Reading a nanobody's grip on an Alishewanella toxin, one replacement at a time

The starting design is a nanobody of 126 residues, and its target is a toxin protein from Alishewanella, possibly one domain of a longer chain. Both chains are numbered sequentially from their first residue.

Target sequence: MSQTKSALYRVTPRAKEDLINIARYTEASWGRAQRNLYLKQLEQRFAWLAANPHLGKARPEIADGFYSFPQGQHIIFYLISGRCIDVIGVPHQEMDIDGYFKN
Starting design: QVQLQESGGGLVQAGGSLTLSCAVSGLDIEYNDMGWFRQAPGKEREFVAAIRGLTDSIYYTDSVKGRFTISRDNAKNTVFLQMNSLKPEDTAVYYCAAADRILGPGYYSDSYYDYWGQGTQVTVSS

Co-folded model of the target and the binder:
Amino acid sequence: MSQTKSALYRVTPRAKEDLINIARYTEASWGRAQRNLYLKQLEQRFAWLAANPHLGKARPEIADGFYSFPQGQHIIFYLISGRCIDVIGVPHQEMDIDGYFKN
Amino acid sequence: QVQLQESGGGLVQAGGSLTLSCAVSGLDIEYNDMGWFRQAPGKEREFVAAIRGLTDSIYYTDSVKGRFTISRDNAKNTVFLQMNSLKPEDTAVYYCAAADRILGPGYYSDSYYDYWGQGTQVTVSS
């Protein structure tokens, strides 16, 4: 990993709820060890995206400034703000994305 | 309302042990990042240990590695700090802290944490 002093990200309330639901589902399905591994991989990906924010896929068809990146069975959605990203959702890859963001 | 209450501090001889507890209400410690900090007289508050919500990942400042152990009991919503091989340099007020956020960078900084206990005094005599 290149030397970066602050590759920052924030997890929004909606993304936090997604992560809690992921934790509950993975623990119930495969146990706590697999839960911890899966969530740690998501955490590592958040940090990686904060350092490489433009390597995700731009998603203007959903909203201006939205980016996505797949991780495991989920899709990480985020916004870029300077040297920081905001993780705004982590829906399952099979979820209806339009329905997930519908306004 | 989130409240944190530390207990277990006291006077102990060098080489001794203490276990600190932090009872938490209003916040589920399984899903939130928790930390221990300490402040010696005349010094800035410094990071001691953290335990992540969701991943159970654990971090320590270098000066306590191998001597201190952070843990939690999710059913009691309580975080612990087991302190072994105590040194006079460990004398401080120890604070429990909780963050609303999870998995964020910066868990070693006091600005990461949103809620703080009143602290418990640990005094290690030589």

The nanobody sits across the target's helices and one nearby strand. From CDR1, binder E30 forms salt bridges with target R32 and R35, though it also lies near the like-charged E27; Y31 rests against I20 and R24 and hydrogen-bonds to R24, and N32 hydrogen-bonds to K16. From CDR2, R52 pairs with target E43, L54 nestles among L19, I20 and L39, D56 forms salt bridges with R32 and R35 while also holding N36, and S57 hydrogen-bonds to K40. CDR3 lies along the strand, where L103 and P105 meet L8 and Y9, while I102 covers K16 and L19. Structures and binding verdicts alike are computed, not measured in a laboratory. Each mutant is compared with the current lead, and replaces it only if predicted to bind better.

Q: The starting design is the current lead. Its D56, in CDR2, faces the target's basic helix. What does D56A do?

A: Predicted affinity falls sharply, and the starting design stays in the lead. D56 forms salt bridges with target R32 and R35 and both hydrogen-bonds to and touches N36. For A56 the model gives no reliable placement, so its new contacts can't be read. A likely reason for the loss is that alanine has neither the charge nor the polar group to replace these bonds.

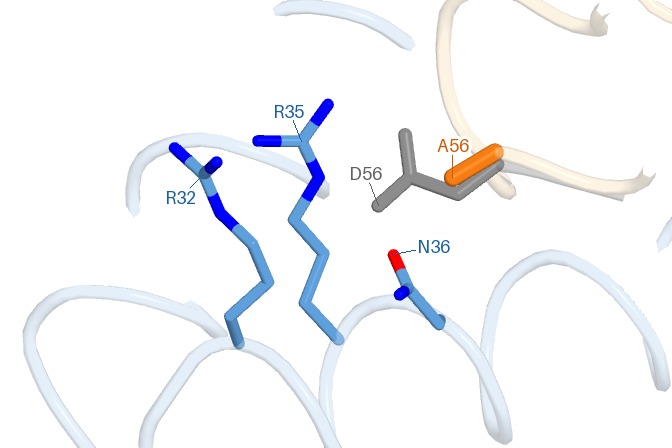
Close-up of D56A, with the old side chain in gray, the new one in orange and target residues R32, R35 and N36 in blue. Dashes in these pictures mark polar contacts in a single prediction; the text counts only contacts that most of the models share.

Q: S57 lies at the CDR2 edge, by target K40. What does S57N do to the current lead?

A: This mutant is computed to be unfavorable, so the lead is unchanged. S57 hydrogen-bonds to K40; N57 instead lies against K40 and hydrogen-bonds to E43. Elsewhere, binder L54 loses its contact with target L39. The larger side chain may disturb its surroundings, which would fit a loss despite the new hydrogen bond.

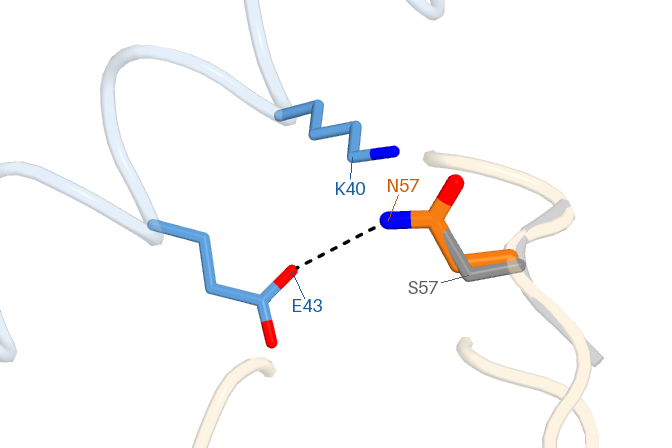
Close-up of S57N, with target residues K40 and E43.

Q: Back at position 56 of the same lead, what does D56N do?

A: Predicted binding is weaker, and D56 stays. N56 keeps both the hydrogen bond to target N36 and the contact with it, but the salt bridges to R32 and R35 are gone. Binder R72 also no longer sits close to the like-charged R32, which should be no loss in itself. The replacement is nearly the same size but uncharged, so the missing negative charge is the probable cause.

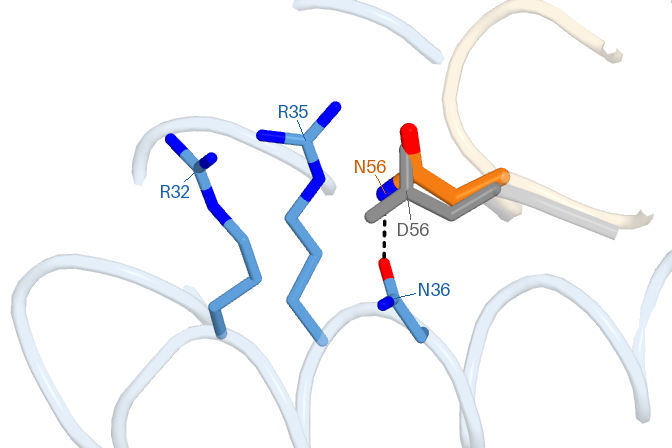
Close-up of D56N, with target residues R32, R35 and N36.

Q: Three replacements now come together: N32I in CDR1, L54G in CDR2 and L103V in CDR3. How does N32I+L54G+L103V fare?

A: It is expected to reduce affinity, and the lead holds. Before the change, N32 hydrogen-bonds to target K16, L54 fills the space by L19, I20 and L39, and L103 touches E43 while its backbone bonds to Y9. None of the three new residues is placed reliably. Glycine has no side chain to cover the greasy target leucines, which may contribute, but the trial can't divide the blame.

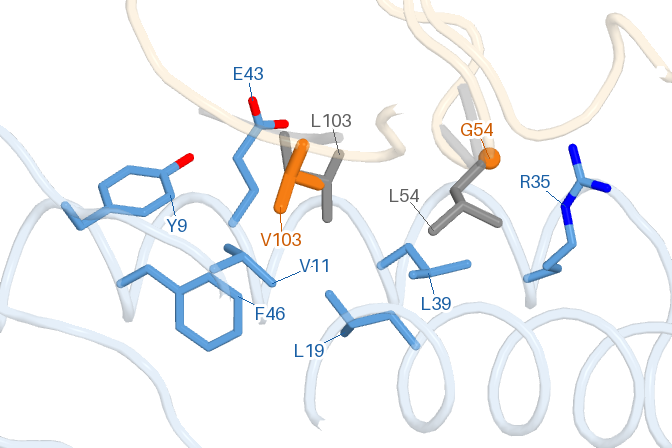
Close-up of L54G and L103V, with target residues Y9, V11, L19, R35, L39, E43 and F46.

Q: Position 56 again, still on the starting design: what does D56E do?

A: Predicted affinity rises strongly, and the D56E mutant becomes the current lead. E56 keeps the salt bridge with target R32 and both interactions with N36, while the salt bridge with R35 is no longer listed. Counting contacts therefore doesn't explain the gain. Glutamate carries the same charge on a longer side chain, and that extra reach may suit this spot better.

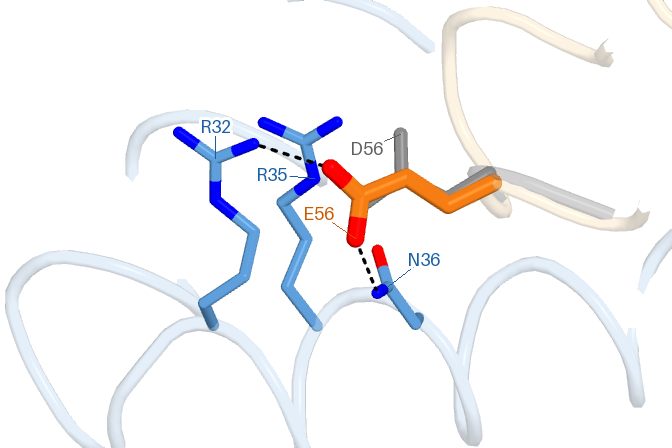
Close-up of D56E, with target residues R32, R35 and N36.

Q: Y108 sits in the later part of CDR3, near the target's first residues. What does Y108K do to the E56 lead?

A: Predicted binding is essentially unchanged, and the lead keeps Y108. The tyrosine rests against target M1; the lysine makes no lasting contact. The simplest inference is that this touch at the edge contributes little.

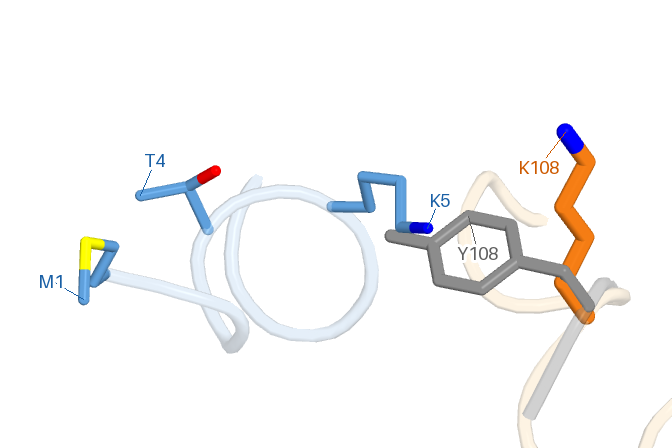
Close-up of Y108K, with target residues M1, T4 and K5.

Q: D100 is in CDR3, close to target K16. What does D100V do to the E56 lead?

A: This replacement is computed to be favorable, and E56 with V100 is the new current lead. The backbone of residue 100 hydrogen-bonds to K16 before and after, so that link doesn't depend on the side chain. Nearby, binder L103 now touches target R10, and the backbone of G104 bonds with that of L8. These added contacts may account for the gain, though they don't show why valine brings them about.

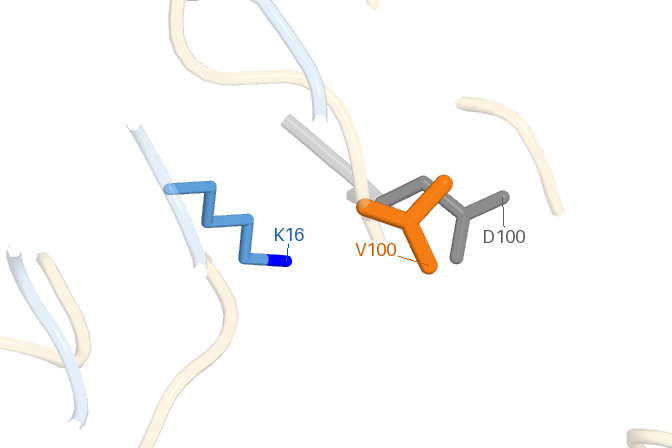
Close-up of D100V, with target residue K16.

Q: S111 is also in CDR3, further along the loop. What does S111G do to this lead?

A: Predicted affinity stays about level, and S111 remains. Neither serine nor glycine has a lasting contact with the target, which fits the lack of any clear effect.

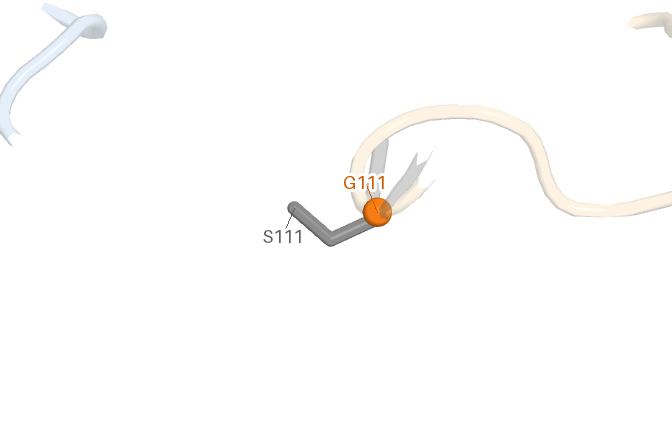
Close-up of S111G, where no target residue is close enough to be drawn.

Q: S111G returns alongside two more CDR3 replacements. How does L103R+G106L+S111G compare with the current lead?

A: It is expected to bind about equally well, so none of the three is carried forward. Both L103 and R103 lie against target R10. G106 touches nothing, whereas L106 reaches S6 and A7. Those new contacts bring no clear predicted benefit here, and the contacts don't say why; one possibility is that setting an arginine beside the target's own arginine offsets them.

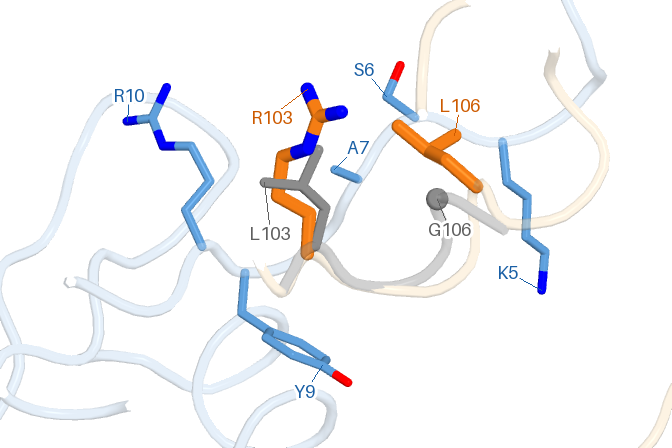
Close-up of L103R and G106L, with target residues K5, S6, A7, Y9 and R10.

Q: In the lead with E56 and V100, what does E56Q do?

A: Predicted binding is weaker, and E56 stays. Q56 still hydrogen-bonds to target N36 and rests against it, but the salt bridge with R32 disappears. Glutamine is close to glutamate in size and lacks its charge, so this comparison, like D56N earlier, points to the negative charge as the feature that matters.

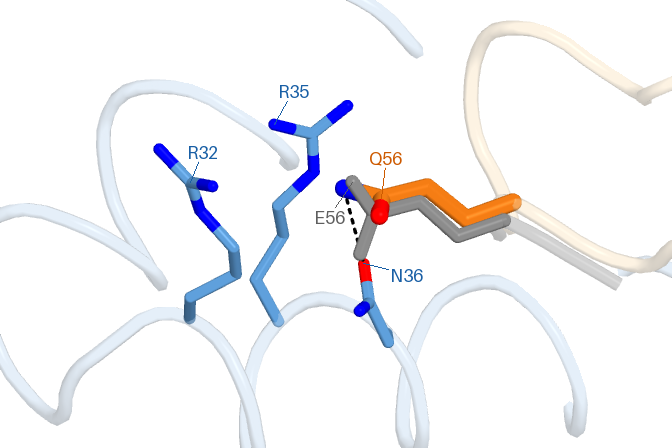
Close-up of E56Q, with target residues R32, R35 and N36.

Q: P105 sits in CDR3, beside the target strand. What does P105S do to the current lead?

A: This mutant is computed to be unfavorable, and the lead keeps P105. The proline lies against target L8. S105 moves its attention to Y9, touching it and forming hydrogen bonds with its backbone, one from the serine side chain and one from the binder's own backbone. Meanwhile Y31 loses its hydrogen bond to R24, and G104 loses its backbone bond with L8. The new bonds apparently don't repay those losses.

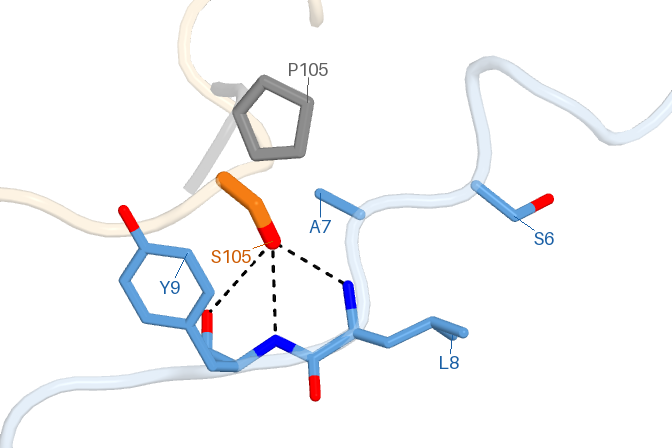
Close-up of P105S, with target residues S6, A7, L8 and Y9.

Q: Three replacements are made at once, one in CDR2 and two in CDR3. How does E56L+G104F+Y108D fare?

A: Predicted affinity falls steeply, and the lead is unchanged. L56 loses the salt bridge with target R32 and keeps only a faint touch on N36. F104 retains the backbone bonds with L8 and Y9 and adds side-chain contact with both, while D108 gives up a slight touch on K5. Y31 gains a backbone bond to K16, but G53 loses one to R35. Placing a greasy side chain where a charge was paired is a plausible cause, though the three replacements aren't separated.

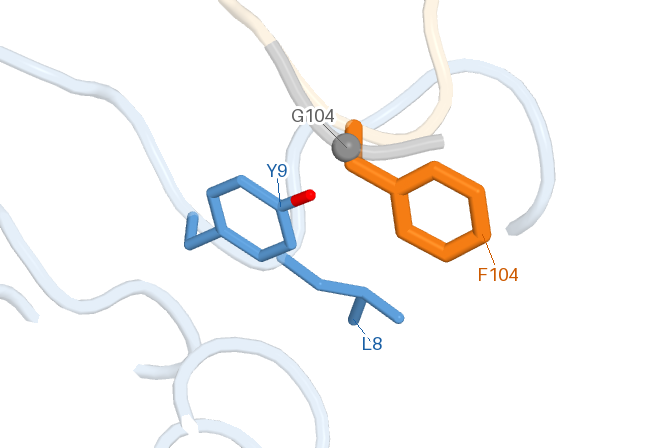
Close-up of G104F, with target residues L8 and Y9.

Q: L103R and G106L return, this time joined by R52L in CDR2. What does R52L+L103R+G106L do to the current lead?

A: Predicted affinity rises, and all three are carried into the new current lead, beside E56 and V100. R52 gives up its salt bridge with target E43 and its hydrogen bond to Y9, leaving L52 with only a light touch on E43. R103 still lies against R10, and L106 meets A7. On paper this looks like a loss, so the contacts don't explain the gain. The CDR3 pair made no clear difference when it came with S111G, which hints that R52L matters, but R52L is never tried alone.

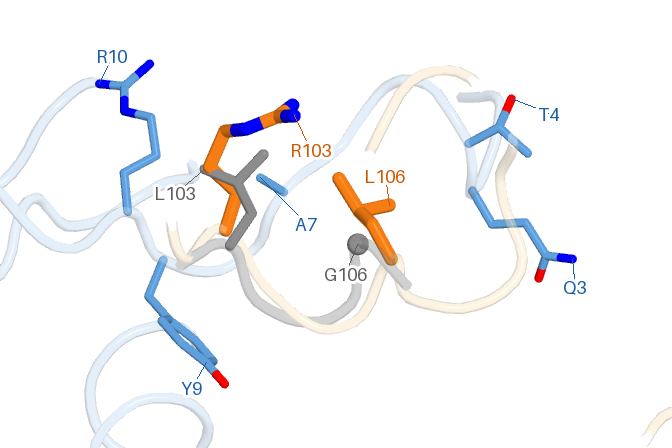
Close-up of L103R and G106L, with target residues Q3, T4, A7, Y9 and R10.

Q: On this newest lead, two CDR1 replacements join one in CDR2. How does Y31F+N32F+S57V fare?

A: Predicted binding is much weaker, and the lead stands. F31 still lies against target I20 and R24 and gains a backbone bond to K16, but loses the hydrogen bond to R24. F32 gives up its hydrogen bond to K16 for a marginal touch, and V57 settles against K40. Swapping polar groups for greasy ones beside basic residues may be the problem, though which replacement costs most is unknown.

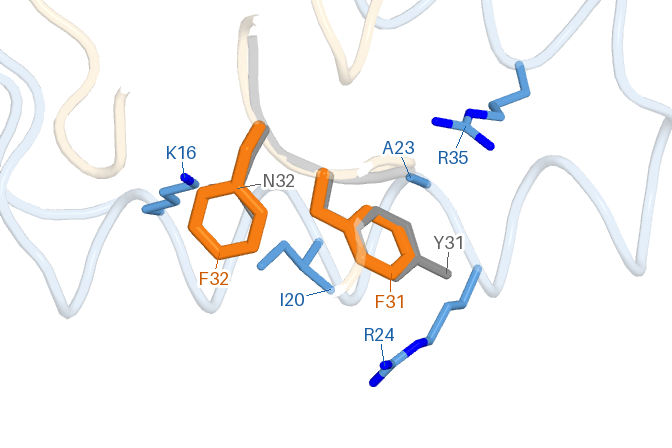
Close-up of Y31F and N32F, with target residues K16, I20, A23, R24 and R35.

Q: What does N32K+L54I+P105N, with one replacement in each CDR, do to the same lead?

A: It is expected to reduce affinity greatly, so nothing is carried forward. K32 loses the hydrogen bond to target K16, I54 no longer touches I20, and N105 only grazes L8. E30 also loses its salt bridges with R32 and R35, along with its closeness to E27. T55 gains contact with E43, and E56 gains a salt bridge with R35, but these don't rescue the mutant. A lysine facing the target's lysine should repel it, one likely contributor among three.

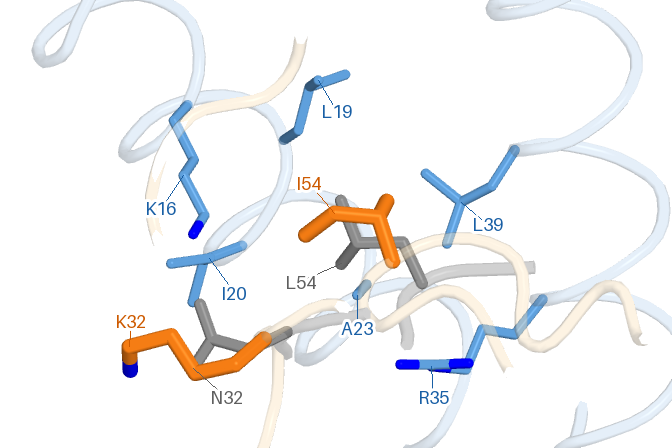
Close-up of L54I and N32K, with target residues K16, L19, I20, A23, R35 and L39.

Q: Positions 56, 104 and 108 change together again. How does E56N+G104R+Y108N compare with the current lead?

A: Predicted affinity drops a long way, and the lead remains. N56 loses the salt bridge with target R32 and only skims N36. R104 loses the backbone bonds with L8 and Y9, and N108 gives up a faint touch on Q3 and T4. G53 loses its backbone bond to R35 and L106 its contact with A7, while T55 gains E43. The lost charge at position 56 fits the earlier pattern, but its share can't be isolated.

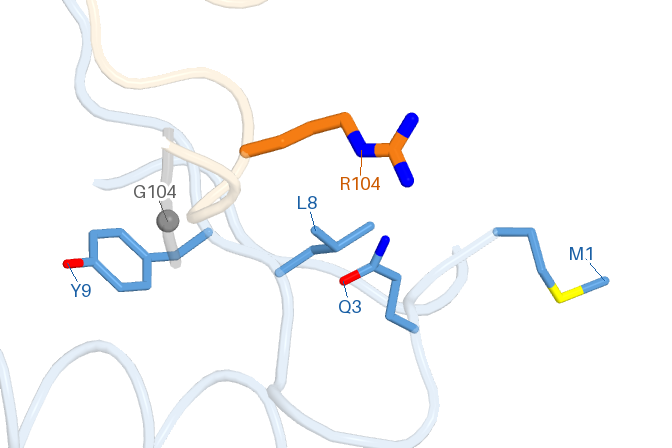
Close-up of G104R, with target residues M1, Q3, L8 and Y9.

Q: What does E56Y, a single replacement in CDR2, do to the current lead?

A: Predicted binding is weaker, and E56 stays. Y56 hydrogen-bonds to target R32 and lies against both R32 and N36, but the salt bridge with R32 and the hydrogen bond to N36 are gone. T55 gains contact with E43, and R72 is no longer near R32. An aromatic ring can rest on arginine, yet it evidently doesn't stand in for a negative charge here.

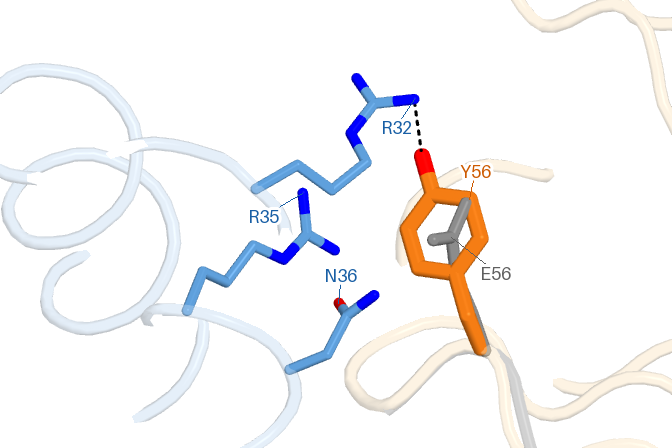
Close-up of E56Y, with target residues R32, R35 and N36.

The overall best is therefore the lead that carries D56E, D100V, R52L, L103R and G106L, computed to be far more favorable than the starting design.

Final design: QVQLQESGGGLVQAGGSLTLSCAVSGLDIEYNDMGWFRQAPGKEREFVAAILGLTESIYYTDSVKGRFTISRDNAKNTVFLQMNSLKPEDTAVYYCAAAVRIRGPLYYSDSYYDYWGQGTQVTVSS

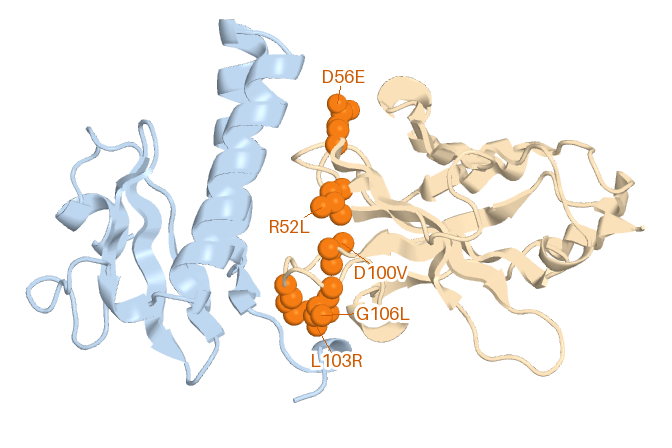
The whole final complex, with the target in pale blue, the binder in pale orange and the side chains that differ from the start as orange spheres.

What, then, does this target want from a binder? Above all, the predictions favor a negative charge at position 56, facing target R32 and N36. Glutamate beats aspartate, and every uncharged replacement tried there does worse, alone or in company. E30 adds a second acid near R32 and R35, though it is never varied.

At position 100, valine is favored over aspartate, with the backbone bond to K16 kept. P105 beats serine against the strand, and S57 beats asparagine beside K40. Small, polar N32 by K16 and bulky, greasy L54 among L19, I20 and L39 look worth keeping, but their replacements were tested only in groups. The same doubt covers G104, whose backbone bonds with L8 and Y9.

R52L, L103R and G106L are favored as a set, without a clear share for each. Positions 108 and 111 look tolerant, since Y108K and S111G alone change little. What the predictions advise against is removing the acid at 56, or counting new contacts as gains without asking what was lost to make them.